# Pairing With a Strand Edge: Minibinder Changes Against an Acylphosphatase-like Domain

## The target and its site

The target was an acylphosphatase-like domain-containing protein from Candidatus Nomurabacteria; the sequence used may be one domain of it.

Target sequence: MLRRIESGISAKSLEPSYLSWVKSCAVQLGLKGVAFIKSDGSVKVIAEGEDKNLTVFAKKIGKYNFLSPLENFYVKWEETIGEFKEFAVTTGQ

The binder was a 93-residue minibinder.

Starting binder sequence: SSRRRERRSRRVLTVRGRRYRVTAVEVVEDGRRRLPMVVFGPRGPVAVINLNNGGGSNPSDRELARLLRAFVRTRSNREAERILERIFEVMSQ

This is the structural model for those sequences.
């Protein structure tokens, strides 16, 4: 069953490698989507794919070995839109 | 073992014609505040939020914190439904 998640991740400091780690996890799980840093410094992740793989993905990105404690982690499940051809990291806010 | 206090709210709510089962908790442990929320729809999980220390300095996380505290404290299902709808909006920003 195809699904979609939107997730937000905030911490006092996020490692520069976190976004590439997120992309690596998504690609390994066959997910499409995007990850980027918002203007407020938090990370936004949007992913679409098989529900089982999205669940694994959500657990992975929320349990990354952060140097600082997370201030927020959330995941929202939605119906898939099918808006992505690949998983990308963007550098724009 | 740590001293732990909590306030819990469990509700069945209707937002935009969809039924949700919502559990929200305010936990104060060792001087730290956590605001977890879990939302289930008819097809399983819809949202999970783990918010610490009032959301830090991030504006949207602080708004989530205010909404979660209000959700746990309200005695009105109508108000709870409005708060939940706003929470969904903030998570999609």
């Amino acid at each position: 069953m195809l699904r979609r998640i939107e997730s937000g991740i905030s911490a006092k400091s996020l490692e520069p490698s976190y976004l590439s780690w997120v992309k690596s996890c998504a690609v390994q799980l066959g997910l499409k989507g995007v990850a980027f840093i918002k203007s407020d410094g938090s990370v936004k992740v949007i992913a679409e794919g098989e529900d089982k793989n999205l669940t694994v993905f959500a657990k992975k990105i929320g349990k990354y070995n952060f140097l600082s404690p997370l201030e927020n982690f959330y995941v929202k499940w939605e119906e898939t839109i099918g808006e992505f051809k690949e998983f990308a990291v963007t550098t724009g806010q | 073992s740590s001293r732990r206090r909590e306030r819990r709210s469990r509700r069945v709510l209707t937002v935009r014609g969809r039924r949700y089962r919502v559990t929200a908790v305010e936990v104060v442990e060792d001087g730290r505040r956590r605001l977890p929320m879990v939302v289930f729809g008819p097809r399983g999980p819809v949202a999970v939020i783990n918010l610490n220390n009032g959301g830090g300095s991030n504006p949207s996380d602080r708004e989530l914190a205010r909404l979660l505290r209000a959700f746990v404290r309200t005695r009105s299902n109508r108000e709870a439904e409005r708060i939940l709808e706003r929470i969904f909006e903030v998570m999609s920003q």

Every structure here, and every effect on binding, was computed by a model and not measured in a laboratory.

The site centered on a target strand running from Glu71 to Glu78, where Tyr74 and Trp77 offered aromatic surface and Lys76 a positive charge. Nearby lay the target's Ser10, Lys38, Asp40 and Lys44. The binder laid its own strand, Pro45 to Asn52, alongside, with backbone hydrogen bonds from binder Val46, Val48, Asn50 and Asn52 to target Trp77, Val75, Phe73 and Glu71. A binder loop containing Asn58 and Asp61 reached Asp40, Ser10 and Asn72, while the last helix and tail, from Phe88 to Gln93, covered Tyr74, Lys76 and the neighboring lysines. This was the first working design.

## The pairing strand and the loop beside it

The first trial made the change V48I, in the middle of the binder's strand. It was predicted to leave affinity for the target about as it was, and the working design stayed the same. Val48 had paired with the target's Val75 through its backbone and packed against Trp77; Ile48 did both. The likely reason is that the two side chains are both greasy and differ little in size.

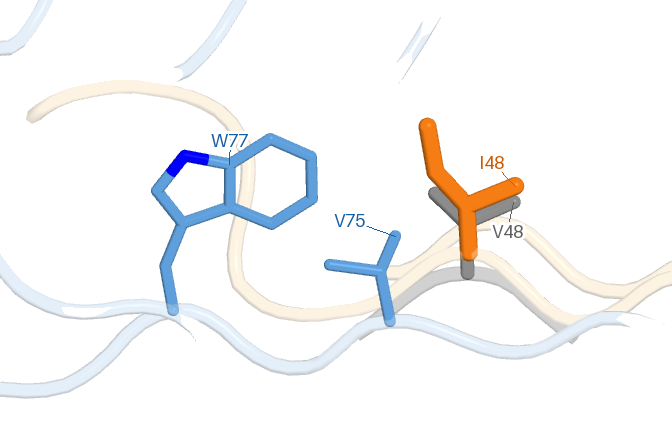
Close-up of V48I, with the old side chain in gray, the new one in orange and the target's Val75 and Trp77 in blue. Dashes in these pictures mark polar contacts in a single prediction; a bond that most other predictions lack is treated as absent in the text.

The second trial combined N52K, at the end of the strand, with F88D and S92W on the last helix. Given these changes, the variant was expected to fall far short of the working design, which was kept. Asn52 had bonded to the target's Leu70 and Glu71, Phe88 had packed on Lys76, and Ser92 had hydrogen-bonded to Lys76. The model could not place the variant reliably, so its new contacts cannot be read, nor can the blame be divided among the three.

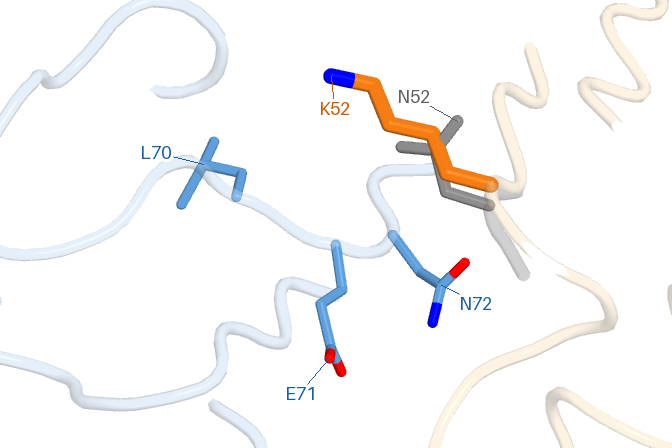
Close-up of N52K, with the target's Leu70, Glu71 and Asn72.

The third trial made V46L, near the start of the strand. The change was predicted to yield a looser binder, and it was not carried forward. Val46 had paired with the backbone of the target's Trp77, and Leu46 still did. The contacts therefore do not explain the loss.

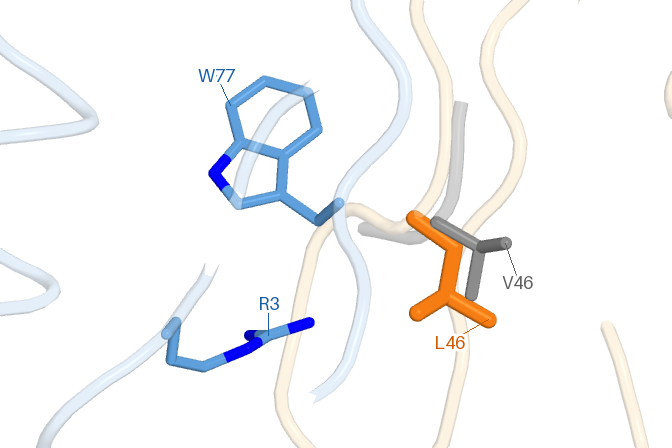
Close-up of V46L, with the target's Arg3 and Trp77.

The fourth trial made N58L, in the loop after the strand. It was predicted to leave affinity about unchanged, so the working design stood. Asn58 had both hydrogen-bonded to and packed against the target's Asp40; Leu58 kept only the packing. Perhaps the larger greasy side chain made up for the lost polar contact.

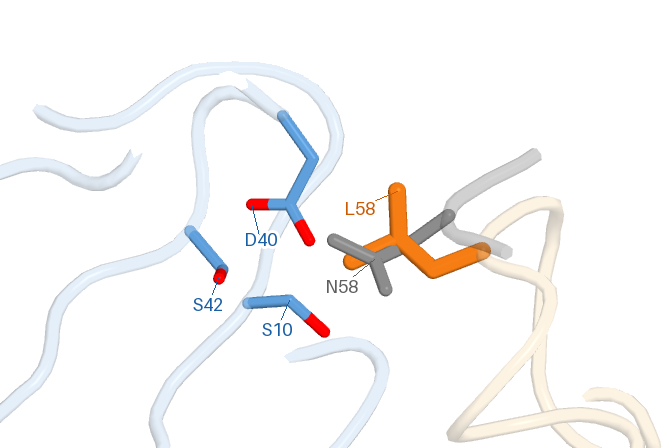
Close-up of N58L, with the target's Ser10, Asp40 and Ser42.

The fifth trial made N52Y. Given this change, the variant was expected roughly to equal the working design, which was retained. The side-chain hydrogen bond from Asn52 to the backbone of the target's Leu70 disappeared, but Tyr52 still paired with Glu71 through its backbone and packed on it. Those surviving contacts may be why the swap cost so little.

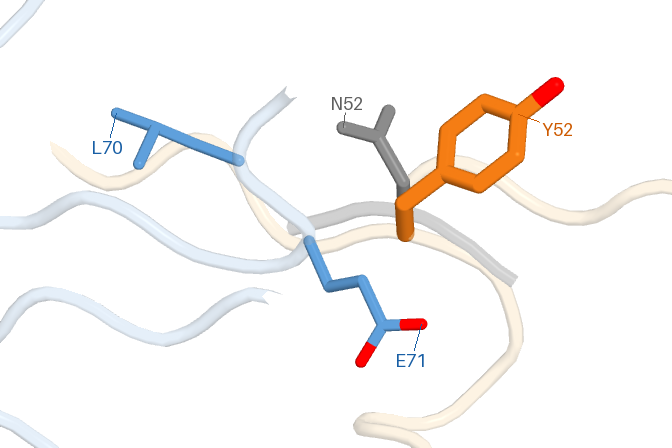
Close-up of N52Y, with the target's Leu70 and Glu71.

The sixth trial combined A47M and V48E in the strand with L64F on the first helix. Together they were predicted to yield a looser binder, and the working design was kept. Met47 touched the target as lightly as Ala47 had. Glu48 held its backbone bond to Val75 but lost the packing on Trp77, while Phe64 gained packing on Tyr74. Hydrogen bonds from binder Asn58, Met91 and Ser92 also vanished. A charged side chain is probably a poor replacement for a greasy one against Trp77, though the trial does not isolate V48E.

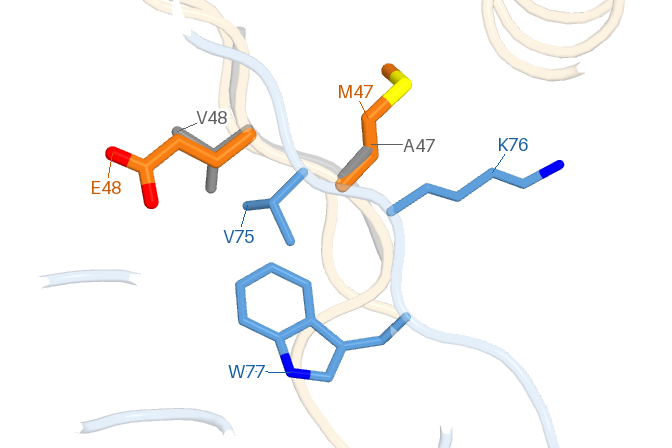
Close-up of V48E and A47M, with the target's Val75, Lys76 and Trp77.

The seventh trial combined I49Y in the strand with P59N and D61H in the loop. The set was predicted to weaken affinity, and it was not adopted. Tyr49 still packed on the target's Tyr74, and residue 59 had no steady contact before or after. Asp61, however, had hydrogen-bonded to Ser10 and Asn72, whereas His61 only grazed Asn72. The binder also shifted on the target, losing bonds made by Asn58 and Met91, so the separate effects cannot be untangled.

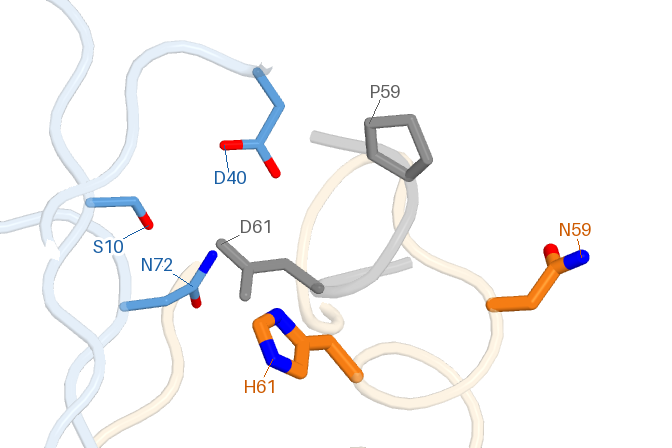
Close-up of D61H and P59N, with the target's Ser10, Asp40 and Asn72.

## The last helix and the tail

The eighth trial combined R43K and G56S, both in loops, with M91Y on the last helix. Given these changes, the variant was expected to fall far short of the working design, which stayed in place. Residues 43 and 56 made only light contact throughout. Met91 had packed on the target's Tyr74 and Lys76, with backbone bonds to Lys44 and Tyr74. Tyr91 packed on Tyr74 alone, and its backbone bonded to Lys76 instead. The bulkier, more polar side chain may have disturbed this region, but the other two changes came with it.

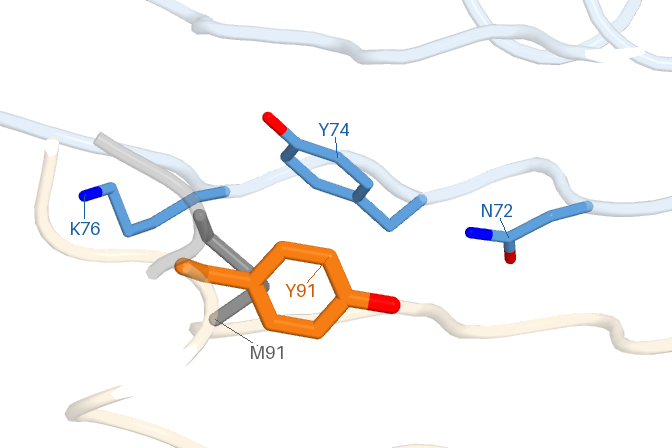
Close-up of M91Y, with the target's Asn72, Tyr74 and Lys76.

The ninth trial combined I49M in the strand, M91I on the helix and Q93F in the tail. The result was predicted to be a far looser binder, and the working design was kept. Met49 still packed on the target's Tyr74. Ile91 kept its packing on Tyr74 and Lys76 but lost both backbone bonds. Phe93 gave up its backbone bonds to Lys38 and Lys44 while packing on Glu6, Ser7, Lys44 and Tyr74. Extra contact evidently did not compensate, though no single change can be held responsible.

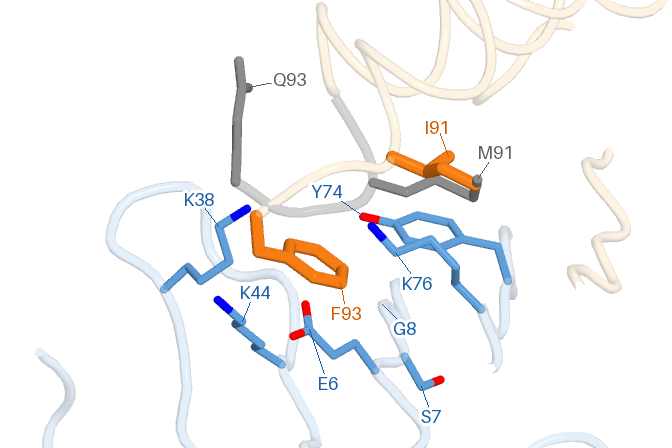
Close-up of Q93F and M91I, with the target's Glu6, Ser7, Gly8, Lys38, Lys44, Tyr74 and Lys76.

The tenth trial made M91E alone. It was predicted to weaken affinity greatly, and it was set aside. Met91's packing on the target's Tyr74 and Lys76 disappeared, along with its backbone bonds to Lys44 and Tyr74; Glu91 kept only a backbone bond to Lys76. Elsewhere, binder Ile49 lost its packing on Tyr74. Although lysines lie nearby, a negative charge probably could not replace a greasy side chain here.

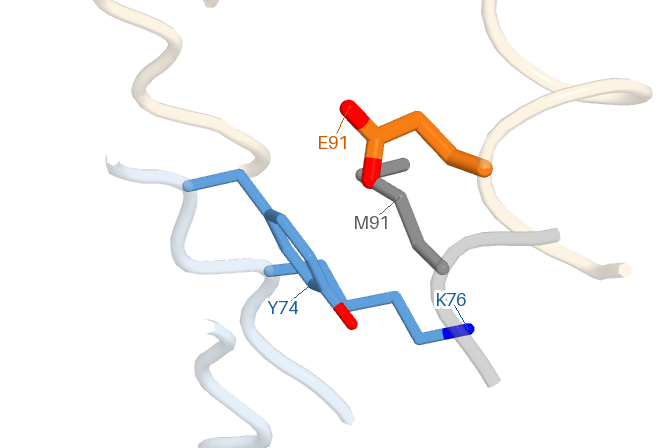
Close-up of M91E, with the target's Tyr74 and Lys76.

The eleventh trial combined A47G and I49L in the strand with Q93A in the tail. Given these changes, the variant was expected to come out about level with the working design, which remained. Gly47 touched the target as lightly as Ala47, and Leu49 packed on Tyr74 as Ile49 had. Ala93 lost the backbone bonds to Lys38 and Lys44, while binder Asn52 and Gly55 gained bonds to the target's strand. Those gains may have balanced the losses.

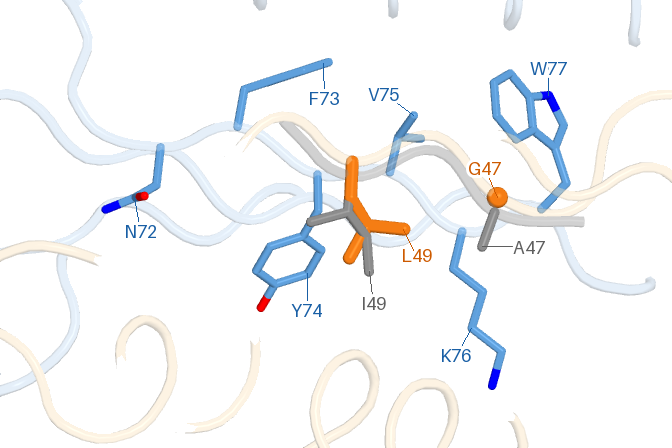
Close-up of I49L and A47G, with the target's Asn72, Phe73, Tyr74, Val75, Lys76 and Trp77.

## The strand's two ends and the neighboring loop

The twelfth trial made P45V, at the start of the strand. The change was predicted to yield a tighter binder and became part of the working design. Pro45 had packed on the target's Trp77, and so did Val45, while Asn58's hydrogen bond to Asp40 was lost. Both side chains are greasy, and the listed contacts do not account for the gain.

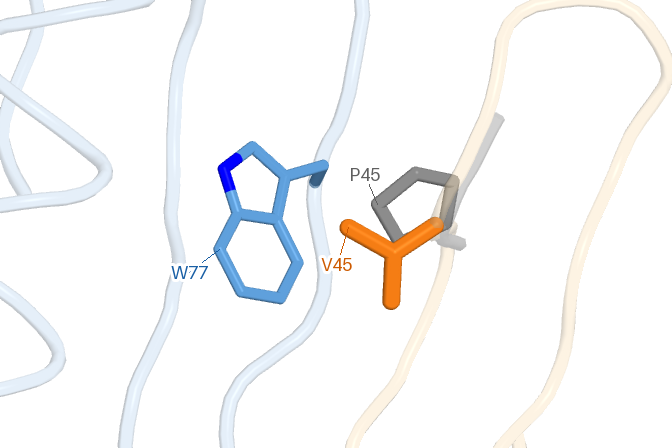
Close-up of P45V, with the target's Trp77.

The thirteenth trial combined N50Q and N52D in the strand with M91F on the helix. Together they were predicted to weaken affinity greatly, so the working design was unchanged. Gln50 and Asp52 kept their backbone pairing with the target's Phe73 and Glu71 and also packed on them. Phe91 still packed on Tyr74 and Lys76 but lost the backbone bond to Lys44, and Gln93 lost its bonds to Lys38 and Lys44. Asp52 also set a negative charge against Glu71, a plausible penalty, though not one this trial isolates.

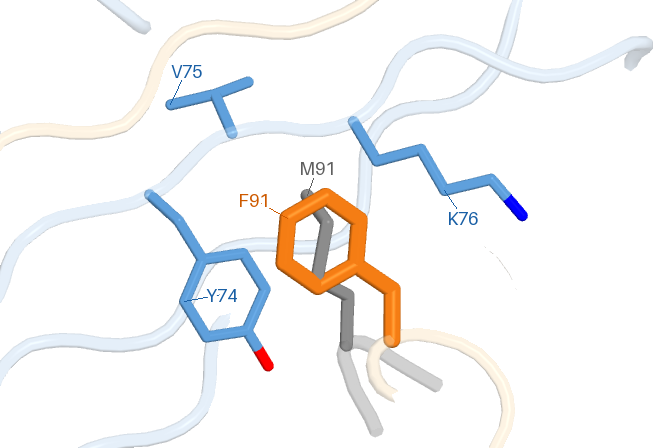
Close-up of M91F, with the target's Tyr74, Val75 and Lys76.

The fourteenth trial made D61F, in the loop. Given this change, the variant was expected to surpass the working design, and it took its place. Asp61 had hydrogen-bonded to the target's Ser10 and Asn72 and packed on Asn72. Phe61 gave up those bonds but packed across Gly8, Ile9, Ser10, Asn72, Phe73 and Tyr74. A large aromatic side chain probably suits this partly greasy surface better than a small charged one.

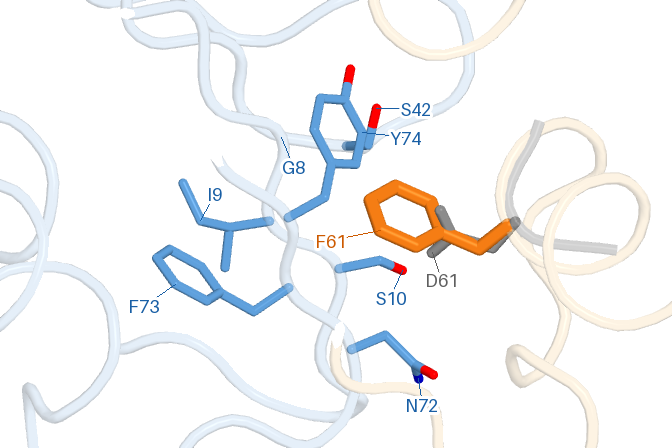
Close-up of D61F, with the target's Gly8, Ile9, Ser10, Ser42, Asn72, Phe73 and Tyr74.

The fifteenth trial combined V48I in the strand, N58L in the loop and F88L on the last helix. The trio was predicted to yield a tighter binder and was carried forward. Ile48 kept the pairing with the target's Val75 and the packing on Trp77. Leu58 exchanged hydrogen bonds to Asp40 for packing on it, and binder Pro59 and Ser60 now touched Asp40 too. Leu88 no longer packed on Lys76 but made a backbone bond to it. V48I and N58L had each seemed neutral alone in the starting design; F88L was never tried alone, so the source of the gain is open.

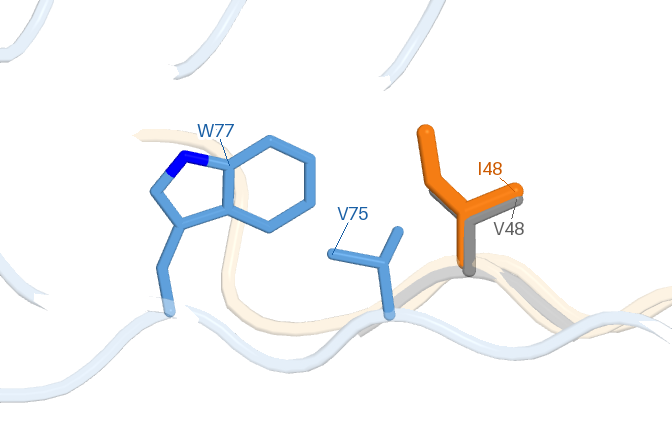
Close-up of V48I in the combined variant, with the target's Val75 and Trp77.

## The middle of the strand

The sixteenth trial made I48L. It was predicted to weaken affinity, and Ile48 was kept. Leu48 still paired with the target's Val75 and packed on Trp77, but binder Asn52 lost its backbone pairing with Glu71 and its bond to Leu70. Isoleucine and leucine are equally greasy and alike in size, so the disturbed strand end is the likelier explanation.

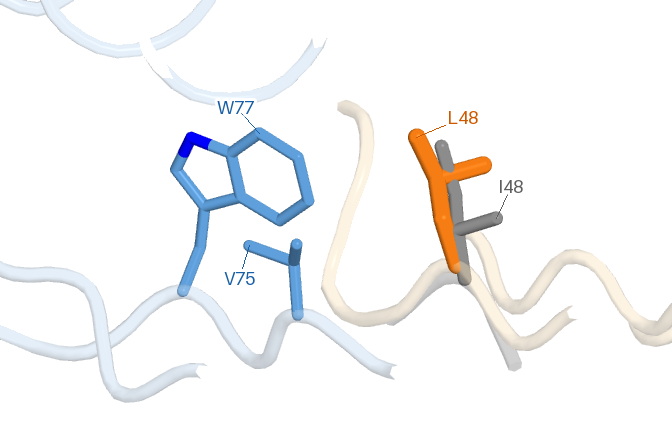
Close-up of I48L, with the target's Val75 and Trp77.

The seventeenth trial made A47V. Given this change, the variant was expected to fall short of the working design, which stayed as it was. Ala47 had lightly touched the target's Val75, Lys76 and Trp77, whereas Val47 packed on Lys76. The added contact does not explain the loss; the extra bulk may have been unwelcome.

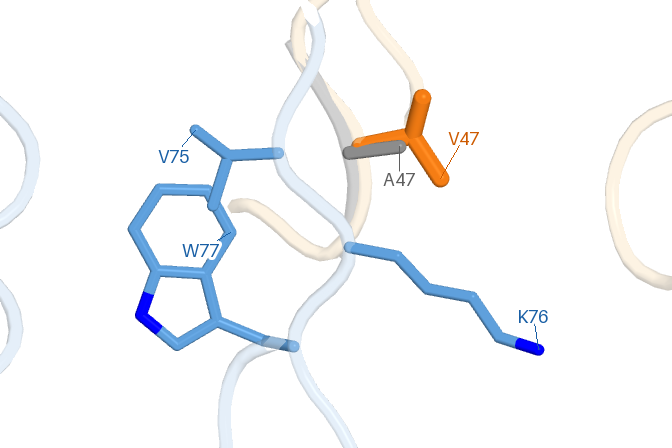
Close-up of A47V, with the target's Val75, Lys76 and Trp77.

The best design overall was therefore the one from the fifteenth trial, predicted to bind far better than the start. It carried P45V, V48I, N58L, D61F and F88L.

Final binder sequence: SSRRRERRSRRVLTVRGRRYRVTAVEVVEDGRRRLPMVVFGPRGVVAIINLNNGGGSLPSFRELARLLRAFVRTRSNREAERILERILEVMSQ

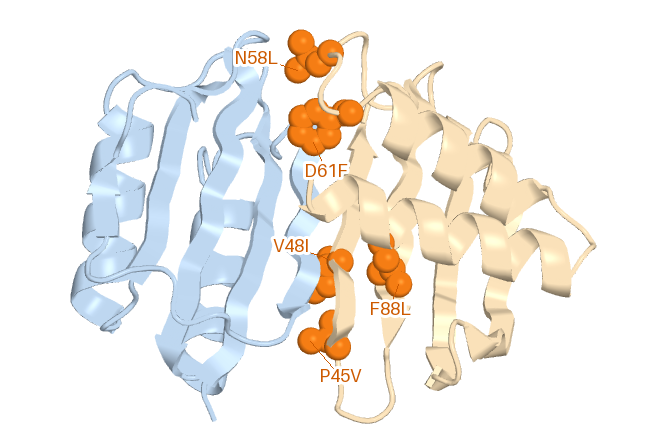
The whole final complex, with the target in pale blue, the binder in pale orange and the side chains that differ from the start as orange spheres.

## What this target wants from a binder

The predictions favor a binder strand that pairs with the target's Glu71 to Trp77. Position 45 did better with valine than with proline, and position 48 suits valine or isoleucine against Trp77; leucine there looked worse, and glutamate did too, though in company. Position 46 favored valine over leucine. Position 47 is best kept small: valine looked worse alone and methionine worse in a group, while glycine was tolerated in another. Position 49 needs a greasy side chain to meet Tyr74, and leucine seemed acceptable in a mixed trial.

In the loop, the clearest single lesson is a large aromatic at position 61, where phenylalanine covered the surface from Gly8 to Tyr74. Leucine at 58 is a reasonable partner for Asp40. On the last helix, methionine at 91 is worth protecting. Glutamate alone was predicted to be far worse, and tyrosine, isoleucine and phenylalanine each appeared in far weaker combinations; all four lost the backbone bond to Lys44. At position 52, asparagine or tyrosine seems safe, while lysine and aspartate appeared only in groups that fared badly. Above all, the predictions favor keeping charge away from places where greasy contact is needed, and they give no reason to assume that a variant with more contacts will be a tighter binder, even as predicted.